The starting design is a 121-residue nanobody modelled against a DUF11 domain-containing protein from Enterococcus faecalis. All structures and binding effects here are model predictions, and experiments might show otherwise.

Target sequence: PVVPEAKAGKLAATKTVNNAKPKLGEEIEYTISFRNTIENGILNKVVITDQLPKGLTYVKDSLTSVGDEPKPISLKETNGTITAEYPSITDTKERSIRFKVIVNEEAKAGETIL

Starting design: QVQLQESGGGLVQAGGSLRLSCAASGTTVSSYTMGWYRQAPGKEREFVAAITPRGRTGYADSVKGRFTISRDNAKNTVYLQMNSLKPEDTAVYYCAVIKPDSGGRYAELYWGQGTQVTVSS

Structure prediction before any mutation:
Amino acid sequence: PVVPEAKAGKLAATKTVNNAKPKLGEEIEYTISFRNTIENGILNKVVITDQLPKGLTYVKDSLTSVGDEPKPISLKETNGTITAEYPSITDTKERSIRFKVIVNEEAKAGETIL
Amino acid sequence: QVQLQESGGGLVQAGGSLRLSCAASGTTVSSYTMGWYRQAPGKEREFVAAITPRGRTGYADSVKGRFTISRDNAKNTVYLQMNSLKPEDTAVYYCAVIKPDSGGRYAELYWGQGTQVTVSS
């Protein structure tokens, strides 16, 4: 007899920004979206990290999650690094984290920031 | 403690001009980046202009060449001169100051109450 084994999931993730060519002093918002792409697959641990470049300053308390349960176990900013950790994901629904940054004076004029 | 009070909004015909003022208390306009944002009905707040402590300026593409941000340090006031106004400039305009938080690492934004600008065609 064949006992169904838990199927491995596959993570797909994207990072977008509401303005890729922001101006000095402008507040912009990043969205990092992810999903399991395997029907009936399981992602046992999802860890998202993102390192902000020097030209961007994190806006205090702006980091949030969007999407269905489960919610993240951990969602934090430390020293310019955004980190989100999720428990097991067993569906294929999209989930996102969002945060805001300000373009500071270390950003070069006209430079695209991603 | 930081308070920002905008003034100078109103109704103006297309092609006209307005000057917005943002009087600050509890902060010094020359010490931090000051900005103007606007929000039209049904839309998210969008960036208009900013001026840094060193006097560098940034403008949204939609207003560059028509709007000028400036400040008067003696009056602790920031201005937005808006020329060649268009109906799509209609919005509530907000002044903001960007300060470091208590730990000095993060930005905190403080907002004014807003002033309505209406540009009729």

Numbering runs sequentially along each chain, without an antibody scheme. The binder's CDR3 lies along target Y58 to K60: binder A107 pairs with their backbone, binder E108 forms a salt bridge with K60, and binder I98 and L109 cover target I102. CDR2 meets target L24, G25 and E105. In the framework, Y37 contacts target E27, F47 rests against target K23 and E26, and D61 forms a salt bridge with target K23. Each step mutates the parent sequence, meaning the best design so far.

## Step 1

Within the binder, R54I/Y106F sharply decreases predicted affinity for the target. In the parent, CDR2 R54 lies against target E105, and CDR3 Y106 hydrogen-bonds to target E77. The mutations remove a positive charge beside one glutamate and a hydroxyl beside the other. Either loss could matter, but the variant has no reliable pose to distinguish them.

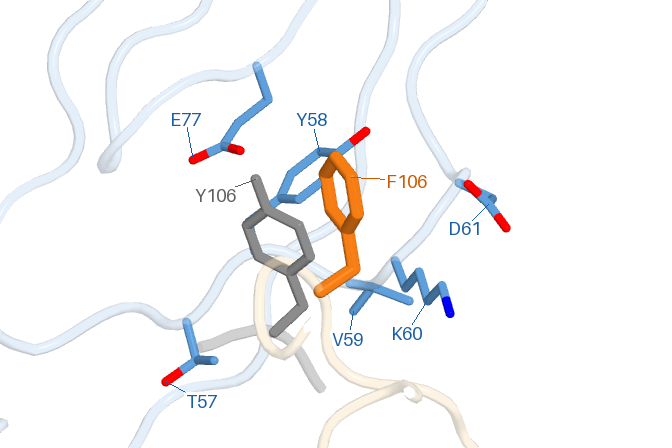
Y106F laid onto the parent's pose near target Y58, K60 and E77, with the old side chain gray, the new one orange and target residues blue. Dashes in these pictures mark polar contacts in a single prediction; a bond that most other predictions lack is treated as absent in the text.

## Step 2

The computed binding call for R54E/I98L/L109I is a large loss. Binder position 54 now brings a negative charge toward target E105, which suggests repulsion. The CDR3 mutations keep their hydrophobic character but reshape the pair covering target I102. The variant cannot be placed with confidence, so their share is unknown.

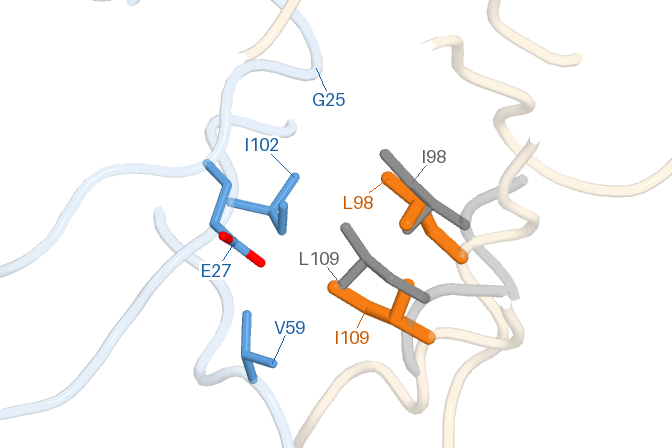
L109I and I98L beside target E27, V59 and I102.

## Step 3

As modelled, T28L/R54G/G58N/L109F is a large loss for binding. Binder T28 and G58 contribute little contact in the parent. R54G deletes a side chain that meets target E105, while L109F introduces a ring where leucine fits against target V59 and I102. No dependable pose emerges to show which matters.

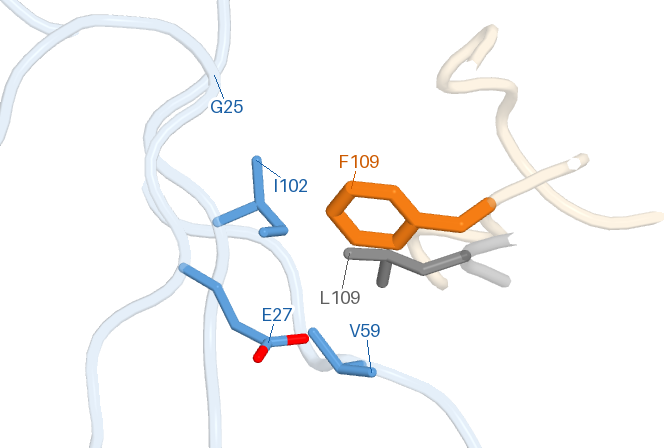
L109F beside target E27, V59 and I102.

## Step 4

Relative to the parent sequence, R56H/G58D/A107G/L109W is expected to reduce binding greatly. Binder R56 originally touches target L24, and binder A107 and L109 both meet target V59. Glycine may loosen the paired backbone and tryptophan may crowd it, although the variant's placement is too uncertain to confirm either.

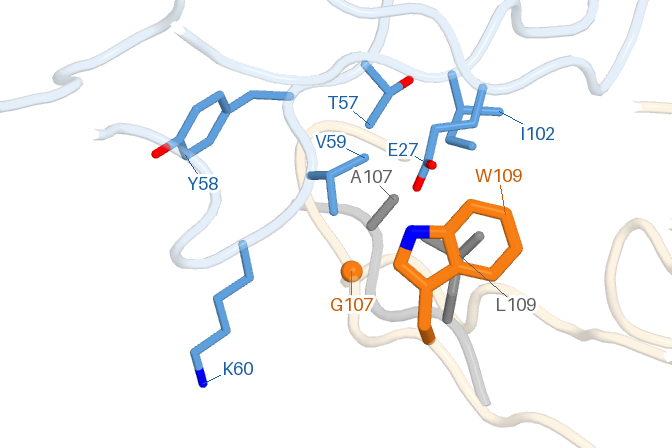
A107G and L109W laid onto the parent's pose near target Y58, V59, K60 and I102.

## Step 5

The S31T/R54G/I98R variant is predicted to associate far less readily than the parent sequence. Binder S31, in CDR1, has no stable contact to lose. The variant again lacks the arginine beside target E105, and it puts a charge where binder I98 meets hydrophobic target I102. Both are plausible costs, though no clear pose results.

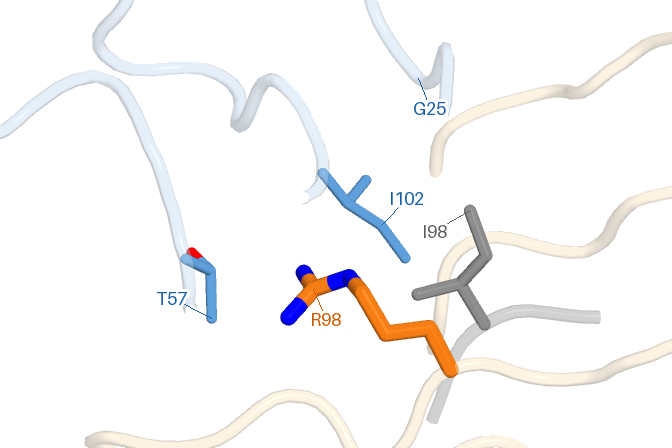
I98R near target G25, T57 and I102.

## Step 6

Within the binder, Y59H/D101N/E108D decreases predicted affinity. Binder Y59 only grazes target K23, whereas binder D101 and E108 both contact target K60. Neutralizing one acid and shortening the other may weaken their hold on this lysine, but the new contacts cannot be assigned reliably.

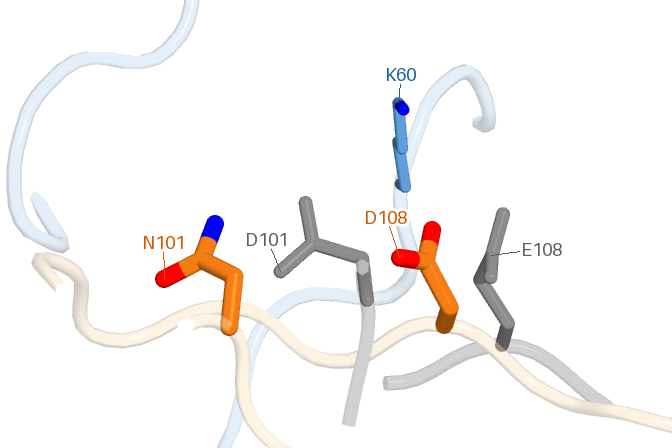
E108D and D101N around target K60.

## Step 7

The computed binding call for T52Y/D101E/R105Y/A107D is a large loss. In the parent, the compact T52 sits against target L24 and E105, and A107 against target V59. Tyrosine may be too bulky for the first site and aspartate too polar for the second. The variant has no trustworthy pose, and the starting design remains the parent.

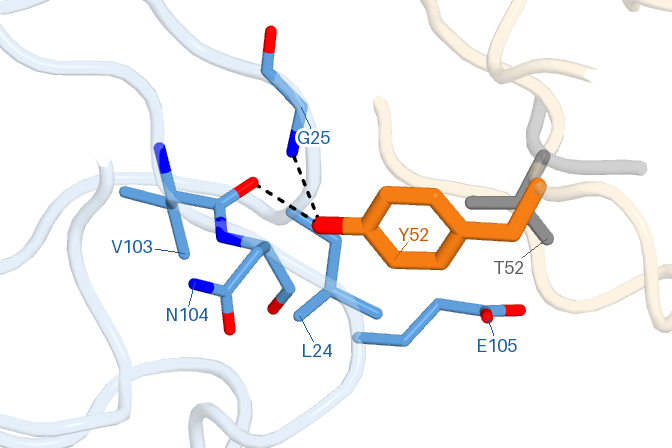
T52Y near target L24, N104 and E105.

## Step 8

As modelled, G104R/Y106S is a gain for binding. Binder position 104 has no stable contact before or after. Serine at 106 keeps the contact with target Y58 but gives up those with K60 and E77.

Meanwhile, the neighboring binder R105 gains backbone pairing with target Y58, a hydrogen bond to the backbone of target P53, and contact with target G80. Removing the large ring may let CDR3 settle more closely, although replacing the flexible glycine could also reshape the loop. Both mutations are carried forward.

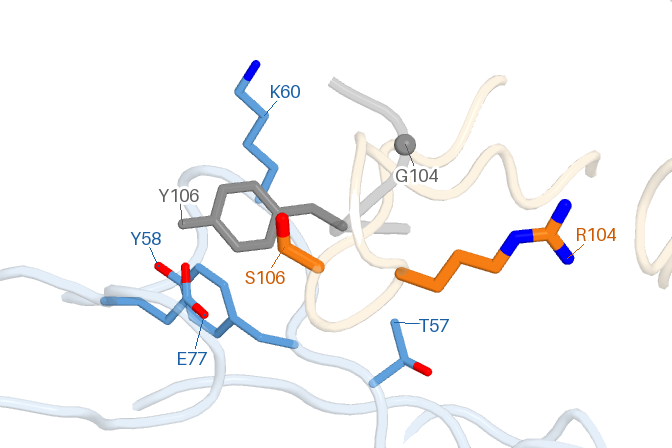
Y106S and G104R near target T57, Y58, K60 and E77.

## Step 9

Relative to the parent sequence, I98T/G103S/E108R/L109I is expected to improve binding. Binder position 108 trades its salt bridge with target K60 for one with target D61, while still lying against K60. These adjacent, oppositely charged target residues thus offer a partner for either charge.

Binder I109 keeps target V59 and I102 and adds E27, T98 still meets target I102, and S103 brushes target N79. Binder R105 shifts a hydrogen bond from the backbone of target P53 to that of N79. No mutation can be credited alone, and all four enter the parent.

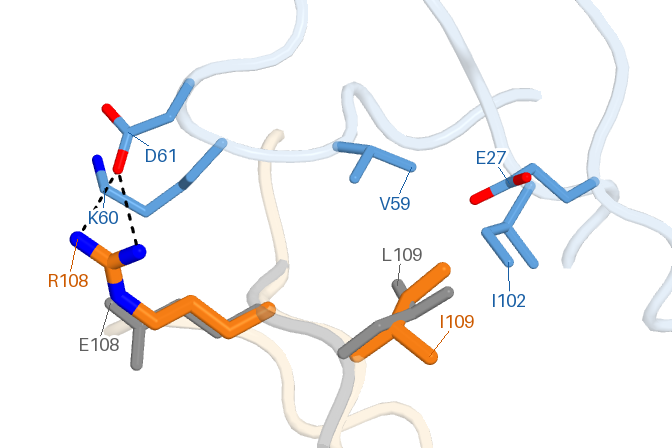
L109I and E108R beside target E27, V59, K60, D61 and I102.

## Step 10

The R54S/G58N/T98R/S106Y variant is predicted to associate far less readily than the parent sequence. In this parent, R54 forms a salt bridge with target E105, which serine cannot supply. Arginine is again introduced beside target I102, and restoring tyrosine at binder 106 may undo the CDR3 adjustment. Without a reliable pose, these explanations remain tentative.

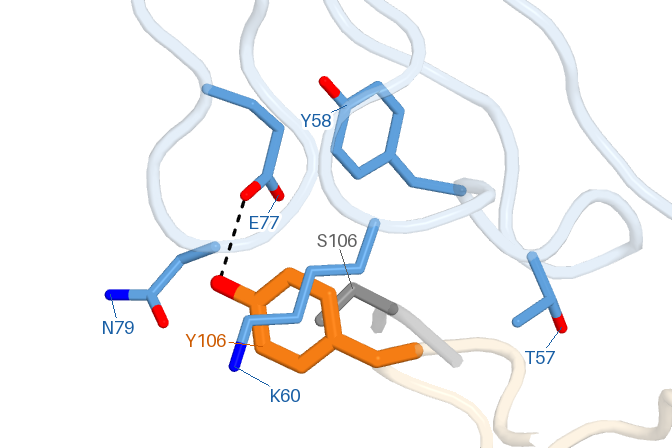
S106Y near target Y58, K60 and E77.

## Step 11

Within the binder, S103M/R108K decreases predicted affinity. Methionine at 103 skims target N79 just as serine does. Lysine at 108 keeps the positive charge but loses both the salt bridge to target D61 and the contact with K60. Arginine's longer reach and broad guanidinium group probably suit this site better.

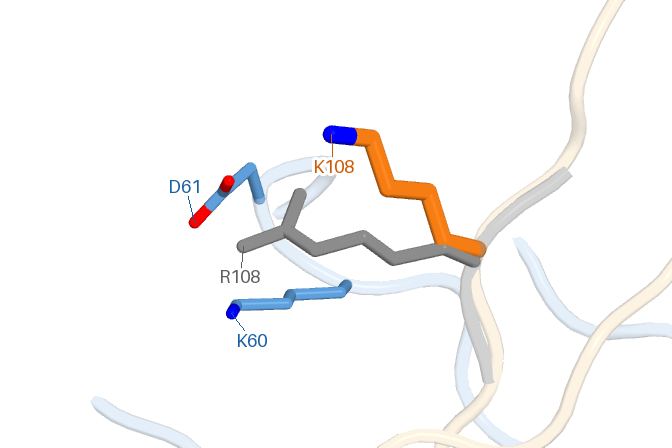
R108K near target K60 and D61.

## Step 12

The computed binding call for R54L/T98A/R105I is a large loss. Leucine cannot reproduce the salt bridge to target E105, and alanine offers less surface to target I102. Binder R105 hydrogen-bonds to the backbone of target L52 and N79, which an isoleucine side chain cannot do. The variant's placement is unresolved, and the costs cannot be separated.

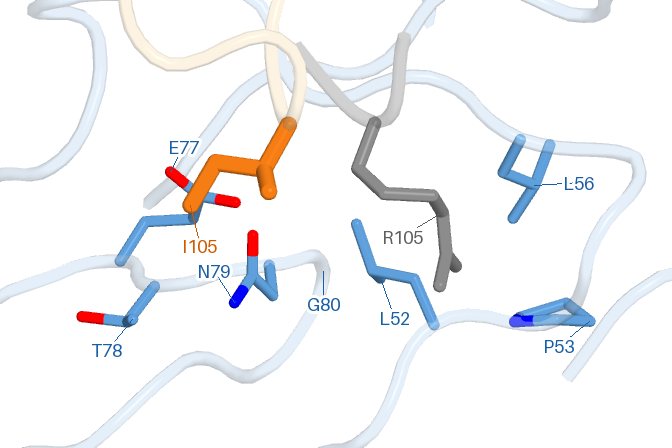
R105I laid onto the parent's pose near target L52, P53, N79 and G80.

## Step 13

As modelled, R56A/R105L is a loss for binding. Binder A56 hardly reaches target L24 and loses arginine's hydrogen bond to the backbone of target E105. Binder L105 retains backbone pairing with target Y58 and contact with N79, but drops the hydrogen bonds to L52 and N79. Both arginines appear useful as donors to the target's backbone.

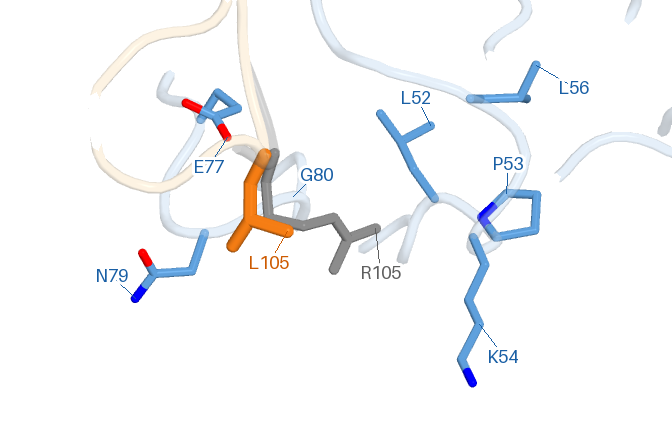
R105L near target L52, P53, N79 and G80.

## Step 14

Relative to the parent sequence, R56K/G58N/T98I/I109F is expected to reduce binding greatly. Binder K56 loses contact with target L24 and E105, although N58 gains contact with target K23 and L24, including a hydrogen bond. Binder I98 and F109 keep their predecessors' partners, and R105 loses its hydrogen bond to target N79. Losing R56 may contribute, but the contacts do not explain the size of the drop.

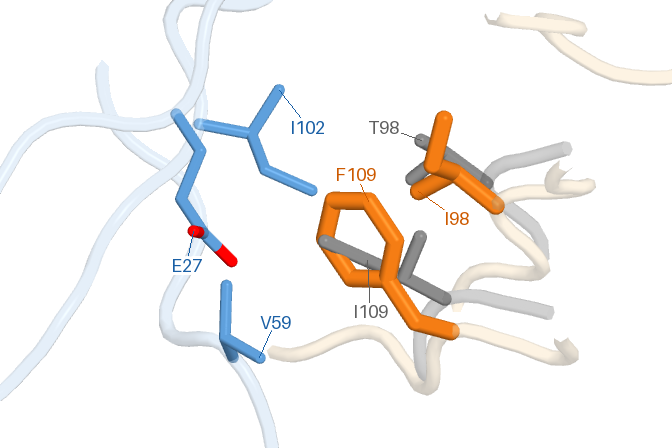
I109F and T98I beside target E27, V59 and I102.

## Step 15

The P53Y/R104Y/A107G/I109L variant is predicted to associate less readily than the parent sequence. Binder Y53 gains contact with target E105, Y104 remains peripheral, and G107 preserves the backbone pairing. Binder L109 loses target V59. That lost packing, or glycine's extra flexibility, may outweigh the added CDR2 contact.

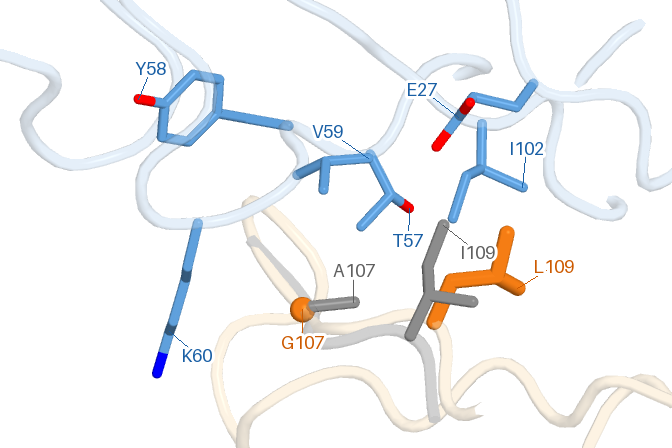
A107G and I109L along target Y58, V59, K60 and I102.

## Step 16

Within the binder, T52R/R56N/T57R/S106N sharply decreases predicted affinity. Binder R52 forms a salt bridge with target E105, and N106 hydrogen-bonds to target E77 while leaving Y58. However, binder N56 retains little of arginine's contact, R57 finds no partner, R54 stops packing against target E105, and F47 loses target G25. The new polar bonds seem not to compensate for a disturbed fit around CDR2.

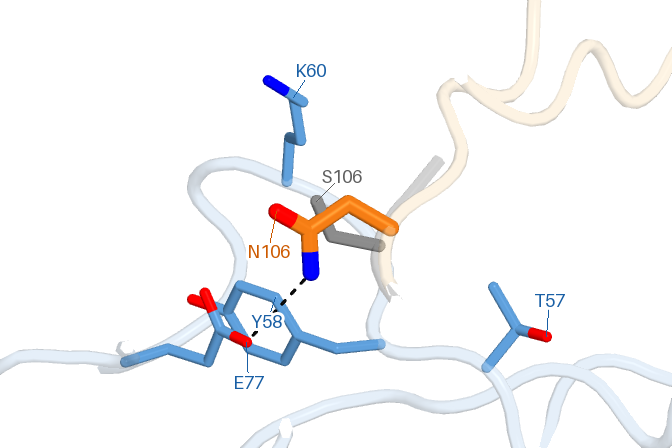
S106N near target Y58, K60 and E77.

## Step 17

The computed binding call for Y32N/T33I/T52V is a gain. In CDR1, position 32 stays without stable contact, while I33 rests against target N104 where threonine only grazed target G25. Binder V52 gives up threonine's hydrogen bond to target E105 but remains against L24 and E105, and binder P53 now also meets E105.

Valine resembles threonine in shape, so fit may matter more at 52 than the hydroxyl does. The added CDR1 packing could equally underlie the gain. All three mutations are carried forward.

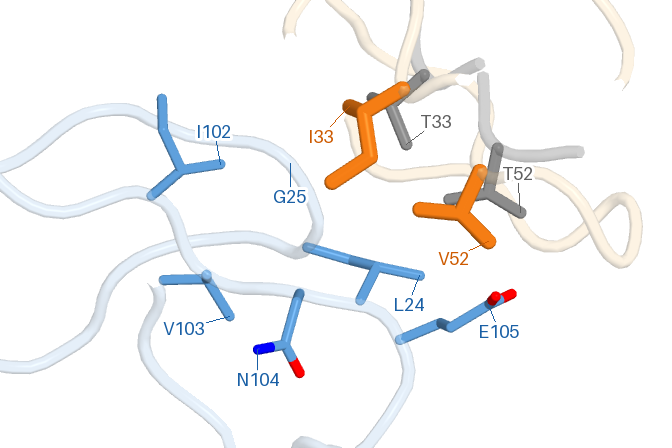
T52V and T33I near target L24, G25, N104 and E105.

## Step 18

As modelled, V52D/S106D/I109M is a loss for binding. Binder D52 withdraws from target E105 and nearly from L24, consistent with charge repulsion, and binder I33, P53 and R54 also lose contacts. Binder D106 gains a salt bridge with target K60 but sits close to the acidic target E77, which may offset it. Binder M109 no longer touches target V59.

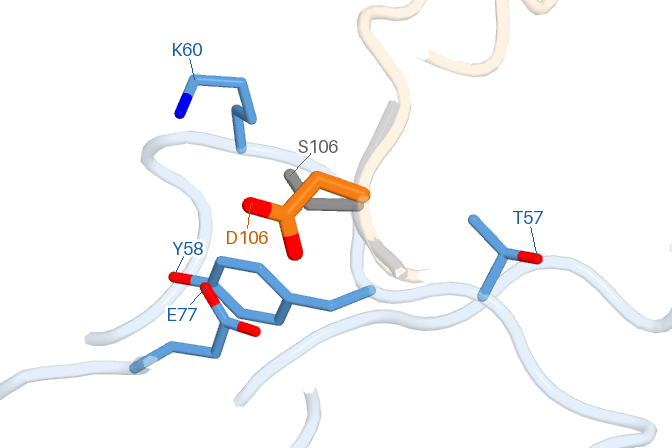
S106D near target Y58, K60 and E77.

## Step 19

Relative to the parent sequence, D101L/R105P is expected to reduce binding. Binder L101 still touches target K60 but loses aspartate's salt bridge. Binder P105 keeps only the contact with target N79. Proline has neither a backbone NH nor side-chain donors, which plausibly explains the lost hydrogen bonds to target Y58, L52 and P53.

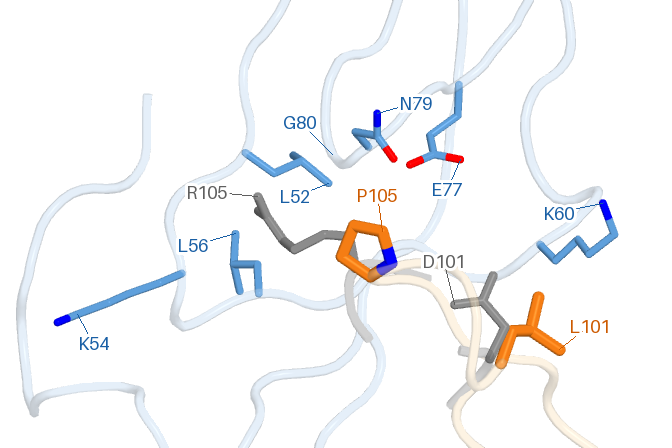
R105P and D101L near target L52, K60, N79 and G80.

## Final design and target preferences

The best design is the step 17 variant, which carries Y32N/T33I/T52V/I98T/G103S/G104R/Y106S/E108R/L109I. It is predicted to bind far better than the starting design, and its interface is modelled with confidence.

Final sequence: QVQLQESGGGLVQAGGSLRLSCAASGTTVSSNIMGWYRQAPGKEREFVAAIVPRGRTGYADSVKGRFTISRDNAKNTVYLQMNSLKPEDTAVYYCAVTKPDSSRRSARIYWGQGTQVTVSS

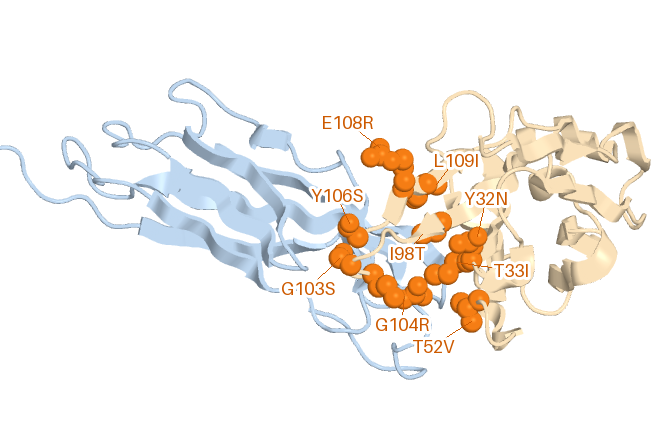
The final complex, with the target pale blue, the binder pale orange and side chains that differ from the start as orange spheres.

The predictions favor a CDR3 that pairs its backbone with target Y58 and K60 through binder positions 105 and 107. Arginine at 105 adds hydrogen bonds to a nearby target loop, alongside a small serine at 106 and alanine at 107. Binder D101 and R108 match target K60 and D61, respectively, even though R108 also lies near the like-charged K60. The compact, branched binder T98 and I109 cover target I102, with I109 also reaching E27 and V59.

Around target L24 and E105, the predictions favor a small, uncharged residue at binder 52 and arginines at 54 and 56, with isoleucine at 33 against target N104. Binder Y37, F47, A50 and D61 support the interface but are untested.

Variants fare worse in the models when they replace binder R54, R56 or R105, put charge or bulk at 52, place arginine at 98, or introduce an aromatic ring at 109. Every step combines mutations, so these preferences are inferences. Together they favor preserving backbone hydrogen bonds and close packing over adding a salt bridge that disturbs its neighbors.